# An antibody against a nucleotidyltransferase domain

An arginine projects from a helix of the target, a nucleotidyltransferase domain-containing protein from Fusobacteriaceae, with greasy isoleucines and a methionine for neighbours. The binder is an antibody Fv. Every structure and binding verdict here comes from computation, and none from experiment.

Target sequence: MINLNKLEEAKNRLVKEFSPKKIYIFGSYAWGEPNEDSDLDIMVLTKDCKNKIIEMRRGIKALRGIGFPKDIIVESEMEFKKNSKIENRIESDILERGYLIYENTN

Starting design: VH: QVQLVQSGAEVKKPGSSVKVSCKASGYTFNRLIINWVRQAPGQGLEWIGQIKVADDETNYNAKFQGRVTITVDKSTTTAYMELSSLRSEDTAVYFCAGGPRYLPFNLLRYWGQGTTVTVSS VL: DIQMTQSPSSLSASVGDRVTITCKASQDIDSLLAWYQQKPGKAPKFLIYYADILYWGVPDRFSGSGSGTDFTLTISSLQPEDFATYFCQQILQLPLTFGQGTKLEIK

Co-folded model of the target and the binder:
């Protein structure tokens, strides 16, 4: 199980790496019953995201050695907003039931 | 984590059909893409098709077009693959495999244990 | 359809050896390649995705590299549990296609 200290460290590393607009937790840690094998599912919202796989690699490298299983998705705020209006998209679940752990308050 | 559990081994005659089940658990079923992959004895892996659970969108390998049907039952979180007009060459282990739809491209992260289908006279 | 060609088809090695398995795509697939390990009588096990990202729980002795058409799986120091068949797979487009496999055997 991930503890609050590891979650805070993950947040801080991702903020440093991406300078994001928002970071959400989704999946079992946000709206389910996590166990020791559960991934921490993370959505990072940035101003621009031209290649999701490249940005996912950045996130995975930033969290190297963090000591828990994770999935990292990076999207632009614009893409997230558009997709959150589509039924059966994970973005709509995140907007409804996700756990916001960081927001840039310009 | 996603866990995929398949139905048991089947012995079939040429010309008949087989329907293999794949029960998913450990994640929201509507957020999965379920693929079917087979492996003939001593051979490599061959992709049969997939279903995007949320909208029932199917895609089939042209080799199997017209003989394969992939479906889901959302109430039991179970996917099915039915292969008709069986031939001896269809003897193989049939796997369901897949992962979360939100990941880019066609990842086969989770695998069922396999179902042996033997086609013989 | 995108053809995936692995080499070698089989390889004998000893515990502690460094081994390299290659995979070639018939067209540019960017970094959209996965690697799997399969032991006899078992389902394939997901190892590496997007060419070079290790799945959680995969030992650090495994690494992937490459882009475009040429890809490599490396095991830096073989362990007894690593003797298996390894498959590459392009994830770019349907139909999904796999390499023919590389059987890694104990010497």
């Amino acid at each position: 199980m991930i503890n609050l200290n590891k979650l805070e460290e993950a947040k801080n590393r991702l903020v440093k790496e991406f300078s994001p607009k928002k970071i959400y937790i989704f999946g079992s840690y946000a709206w389910g019953e996590p166990n020791e094998d559960s991934d921490l599912d993370i959505m990072v919202l940035t101003k621009d995201c031209k290649n999701k796989i490249i940005e996912m690699r950045r996130g995975i490298k930033a969290l190297r050695g963090i000591g828990f299983p994770k999935d990292i998705i990076v999207e632009s705020e614009m893409e997230f907003k558009k997709n959150s209006k589509i039924e059966n998209r994970i973005e709509s679940d995140i907007l409804e039931r996700g756990y916001l752990i960081y927001e840039n308050t310009n | 984590q996603v866990q995929l559990v398949q139905s048991g081994a089947e012995v079939k005659k040429p010309g008949s059909s087989v329907k293999v089940s794949c029960k998913a658990s450990g994640y929201t079923f509507n957020r999965l893409i379920i693929n079917w992959v087979r492996q003939a004895p001593g051979q490599g892996l061959e992709w049969i098709g997939q279903i995007k659970v949320a909208d029932d969108e199917t895609n089939y390998n042209a080799k199997f077009q017209g003989r394969v049907t992939i479906t889901v039952d959302k109430s039991t979180t179970t996917a099915y693959m039915e292969l008709s007009s069986l031939r001896s060459e269809d003897t193989a282990v049939y796997f369901c495999a897949g992962g979360p739809r939100y990941l880019p491209f066609n990842l086969l992260r989770y695998w069922g244990q396999g179902t042996t289908v033997t086609v013989s006279s | 359809d995108i053809q995936m060609t692995q080499s070698p088809s089989s390889l004998s090695a000893s515990v502690g050896d460094r081994v390299t398995i290659t995979c070639k795509a018939s067209q540019d697939i960017d970094s959209l390649l996965a690697w799997y390990q399969q032991k006899p009588g078992k389902a394939p096990k997901f190892l590496i995705y997007y060419a070079d990202i290790l799945y959680w729980g995969v030992p650090d002795r495994f690494s992937g590299s490459g882009s475009g058409t040429d890809f490599t799986l490396t095991i830096s120091s073989l362990q007894p549990e690593d003797f298996a068949t390894y498959f590459c797979q392009q994830i770019l487009q349907l139909p999904l296609t796999f390499g023919q496999g590389t059987k890694l055997e104990i010497k």

Numbering runs sequentially along each chain, not by an antibody scheme. That arginine is target R57, and the light chain covers its helix, while the heavy chain reaches the target's D71, N88, I90 and D93. Each candidate is built on and compared with the incumbent, the best design so far.

## Heavy and light chain contacts

Hypothetically, would heavy A54V with light L32N make binding worse or better? Far worse, by prediction. In the incumbent, heavy A54 rests against target N88 and light L32 grazes target I53, but the candidate finds no reliable pose. Extra bulk or a polar amide beside an isoleucine could be responsible, and the pairing cannot say which.

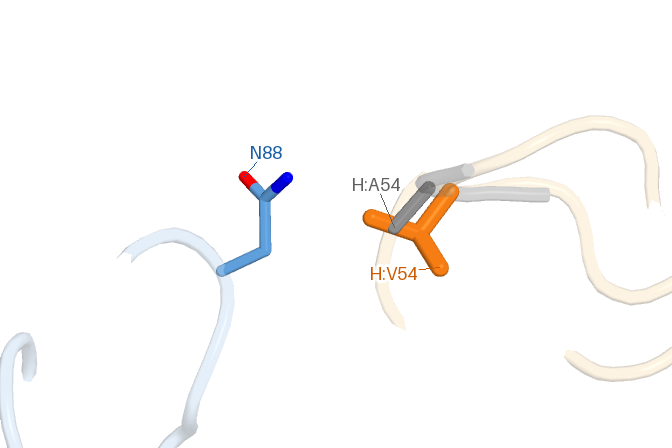
Heavy A54V beside target N88, with the old side chain gray, the new one orange and target residues blue. Throughout, dashed lines are the polar contacts of just the one model drawn; some don't hold up in repeat predictions, and the text doesn't count them.

Is light I53V tolerated without loss of predicted affinity? No, affinity drops. The isoleucine lies against target R57 and I60, whereas valine, one carbon shorter, keeps only I60. Small contacts appear elsewhere but apparently do not make up for the loss at R57.

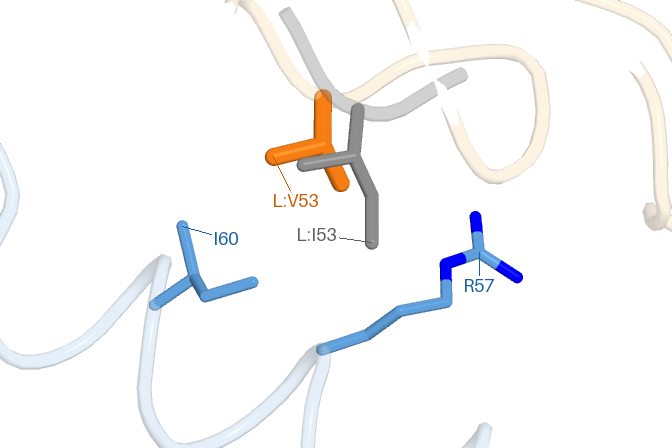
Light I53V with target R57 and I60.

Is the heavy R109Y variant expected to bind worse? Yes, far worse. The arginine, in CDR-H3, forms a salt bridge with target D71, and with tyrosine the model cannot place the antibody confidently. A neutral ring probably cannot replace a positive charge facing this acidic spot.

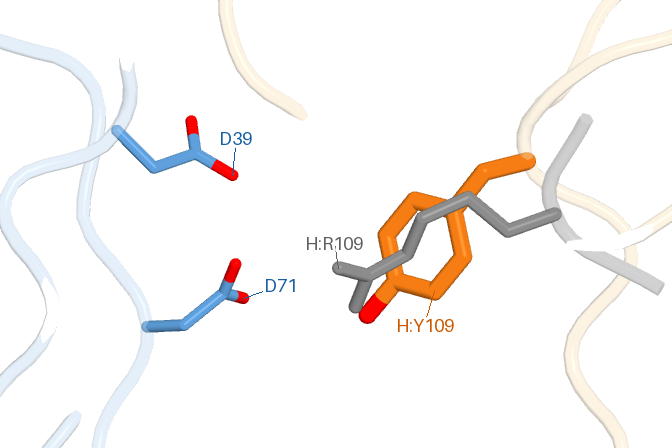
Heavy R109Y with target D39 and D71.

## Around the light chain's CDR-L2

Is light Y50F a stronger or weaker binder than the incumbent? Neither, as it is modelled about on par. Both rings lie on target I53, and the backbone hydrogen bond to R57 survives. Phenylalanine trades target M56 for packing on R57 and I60, so the hydroxyl seems dispensable. The incumbent keeps its tyrosine.

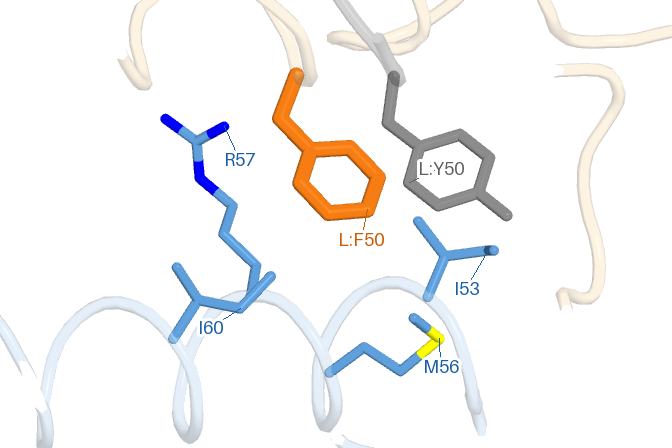
Light Y50F with target I53, M56, R57 and I60.

With heavy N30G and light I53G, would the binder hold on more firmly? No, it is predicted to hold far less firmly, with no convincing pose. Heavy N30 only brushes target N88, while light I53 covers target R57 and I60. Losing that cover is the likelier cause, given the valine result, although either glycine could loosen its loop.

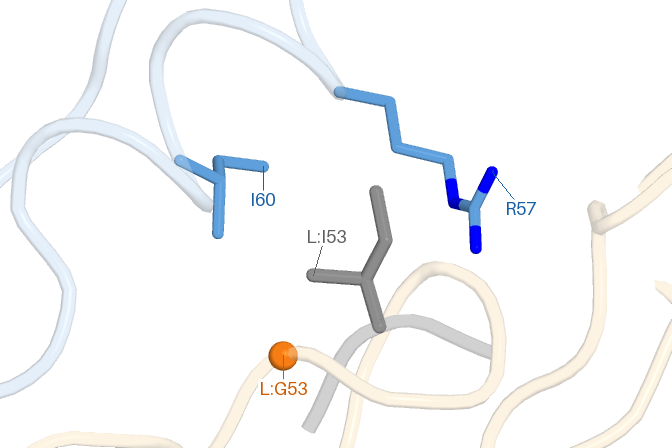
Light I53G with target R57 and I60.

Would light D52L together with light W56Y weaken or strengthen modelled binding? They weaken it greatly, leaving no dependable pose. Light D52 forms a salt bridge with target R57, and light W56 spreads over the target's G67, F68 and P69 loop. The candidate gives up both a charge and some ring surface, so blame cannot be assigned.

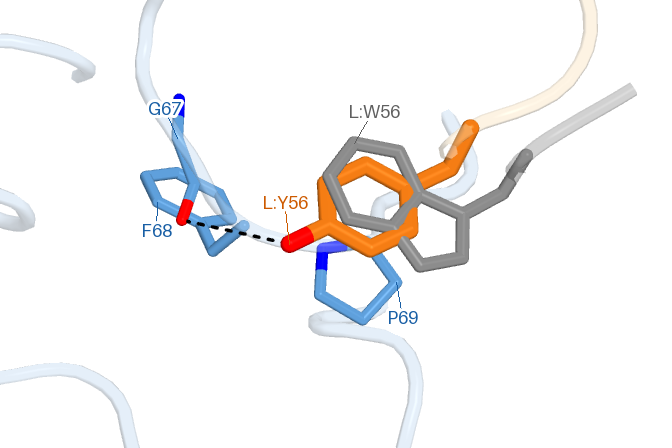
Light W56Y with target G67, F68 and P69.

Can heavy A54G and light D52L be accommodated at no cost in predicted affinity? No, the loss is large and the placement uncertain. Glycine removes the methyl that touches target N88, and leucine cannot pair with target R57. Both candidates carrying D52L fare badly, which suggests the salt bridge matters, though neither tests it alone.

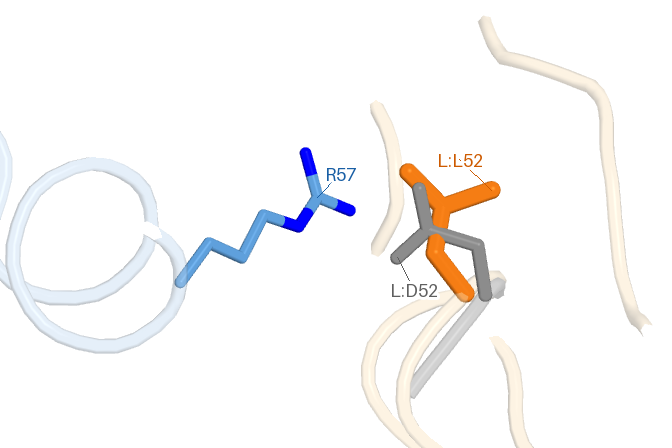
Light D52L with target R57.

Is light W56L by itself predicted to bind worse? Yes, much worse, and no well-defined complex emerges. Tryptophan lays a broad, flat face on target G67, F68 and P69. Leucine is hydrophobic too, so size and shape appear to be what this loop requires.

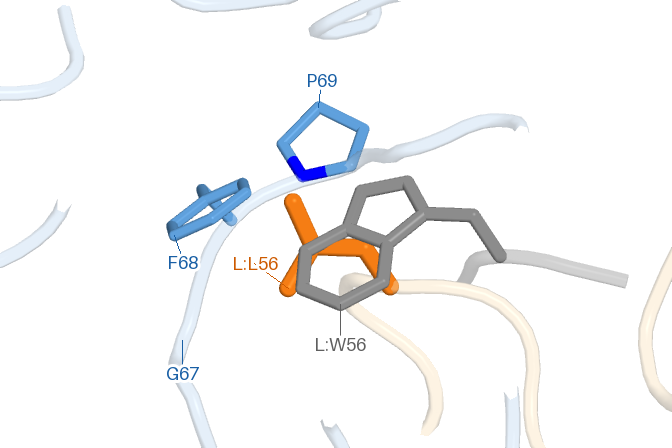
Light W56L with target G67, F68 and P69.

## Around the heavy chain's CDR-H3

Does heavy L108P give a stronger or weaker binder? Weaker, in the model. Neither residue touches the target consistently, yet heavy R31 and A54 lose their packing on target N88, while heavy Y102 gains a hydrogen bond to target D41. Proline restricts the backbone and may act indirectly by reshaping the loop.

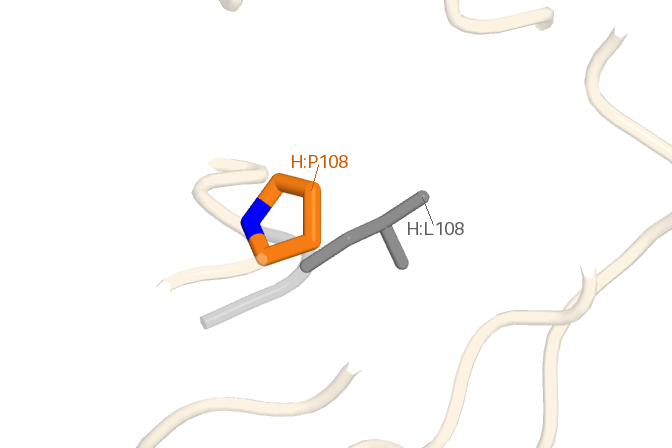
Heavy L108P, with no target residue close enough to be drawn.

Would heavy P104W give a firmer grip on the target? No, the computed grip is far looser. Proline sits against target I53, and the tryptophan candidate settles into no trustworthy pose. The large ring may crowd the helix, or the loop may depend on proline's rigidity.

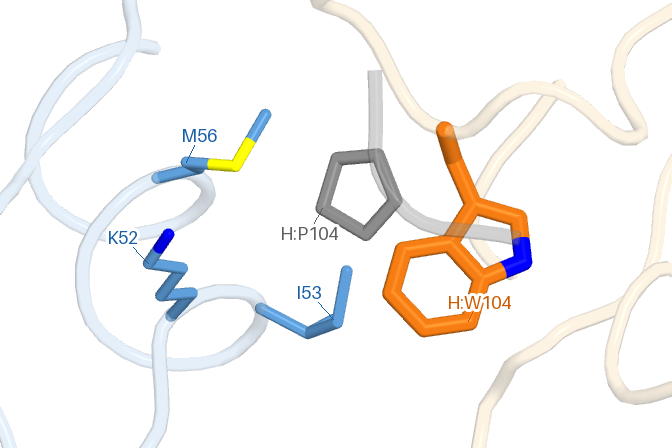
Heavy P104W with target K52, I53 and M56.

Hypothetically, would heavy A54V with heavy R101Y make binding worse or better? Better, by prediction, and this candidate becomes the incumbent. Valine touches target N88 as alanine did. Heavy R101 has no lasting contact, whereas tyrosine hydrogen-bonds to the backbone of target I90. Heavy L103 and P104 gain packing on target D71 and M56 respectively, although heavy Y102 loses its hydrogen bond to D71.

The new backbone bond is a plausible source of the gain, but the changes arrive together. Valine evidently can fit, which shifts suspicion in the first candidate toward light L32N.

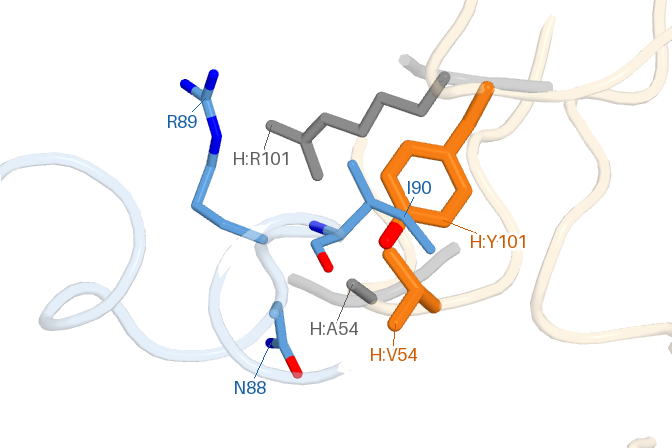
Heavy R101Y and A54V with target N88, R89 and I90.

Is heavy Y101K tolerated without loss of expected affinity? No, affinity is lost. Lysine, like the original arginine, makes no stable contact, so the bond to target I90 disappears, along with the new packing by heavy L103 and P104. Since heavy V54 is still present, the tyrosine itself appears to contribute.

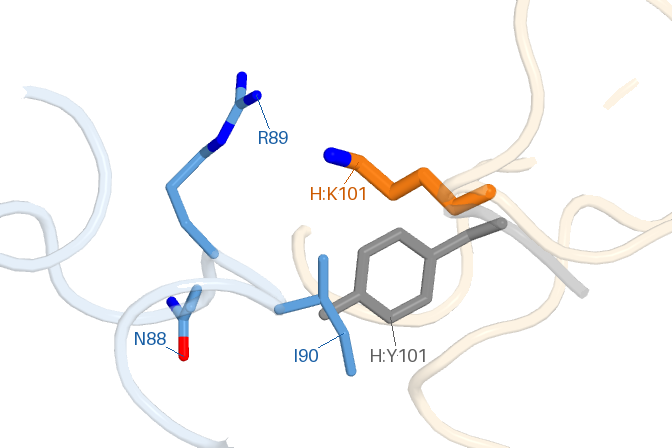
Heavy Y101K with target N88, R89 and I90.

## Along the target's helix

Is the light S31L variant predicted to bind worse? No, better, and it takes over as incumbent. This CDR-L1 serine hydrogen-bonds to target R57 in the starting design but hardly reaches it in the design carrying heavy V54 and Y101. Leucine packs against R57, and light I53 regains its contact there. Arginine has a long hydrocarbon stem, which probably suits leucine better than a small polar neighbour.

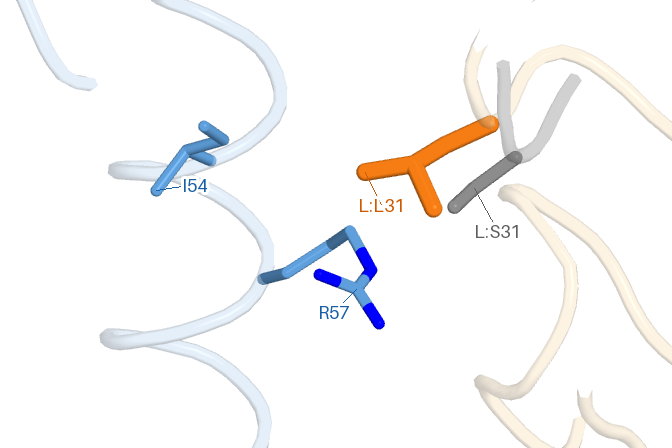
Light S31L with target I54 and R57.

Is heavy P104N stronger or weaker than the incumbent? Far weaker, as computed. Proline now touches both target I53 and M56, while asparagine holds neither, and heavy F105 also slips off target I53. With the tryptophan result, this suggests that a compact, rigid, nonpolar residue fits best.

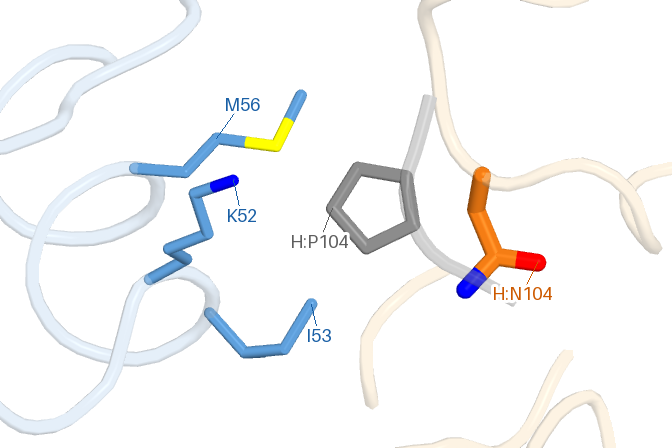
Heavy P104N with target K52, I53 and M56.

With light I53V and light L94S, would the binder hold on more firmly? No, about as firmly as before in the model, so the incumbent stays. Light position 94, in CDR-L3, makes no regular contact with either residue. Valine loses target K61 but keeps I60 and, this time, R57. That may explain why no penalty shows, though both the background and the accompanying change differ from the earlier test.

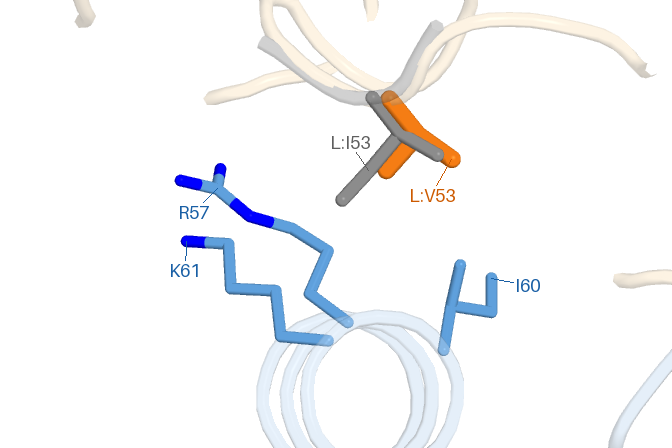
Light I53V with target R57, I60 and K61.

## What this target wants

The best design carries heavy A54V, heavy R101Y and light S31L. It is predicted to bind far better than the start, with a confidently modelled interface.

Final design: VH: QVQLVQSGAEVKKPGSSVKVSCKASGYTFNRLIINWVRQAPGQGLEWIGQIKVVDDETNYNAKFQGRVTITVDKSTTTAYMELSSLRSEDTAVYFCAGGPYYLPFNLLRYWGQGTTVTVSS VL: DIQMTQSPSSLSASVGDRVTITCKASQDIDLLLAWYQQKPGKAPKFLIYYADILYWGVPDRFSGSGSGTDFTLTISSLQPEDFATYFCQQILQLPLTFGQGTKLEIK

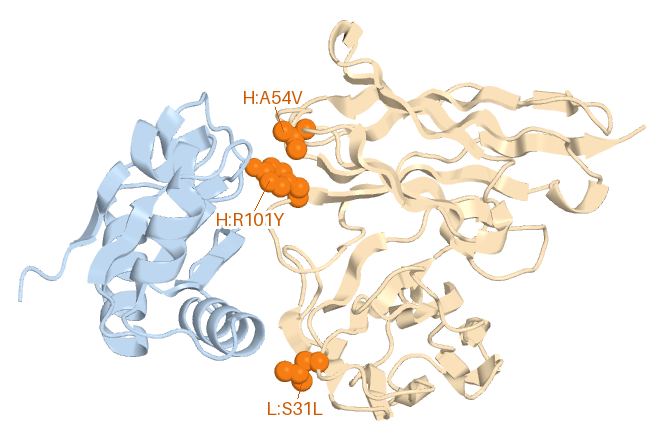
The whole final complex, with the target pale blue, the binder pale orange and side chains that differ from the start as orange spheres.

The predictions favor surrounding target R57 with nonpolar side chains: leucine at light 31, an aromatic ring at light 50 and isoleucine at light 53, where valine matches it in only one setting. Light D52 supplies the opposite charge to target R57 and K61 and looks worth keeping. The target's G67 to P69 loop is best served by tryptophan at light 56.

On the heavy chain, the predictions favor arginine at 109 for target D39 and D71, tyrosine at 101 for the backbone of target N88 and I90, and proline at 104 against target I53 and M56. Alanine and valine both fit at heavy 54. Heavy R31, Y102 and F105 also contact the target but are untested.

The predictions argue against removing the salt bridges, shrinking light W56, putting a bulky or polar residue at heavy 104, using a basic residue at heavy 101, or introducing proline at heavy 108.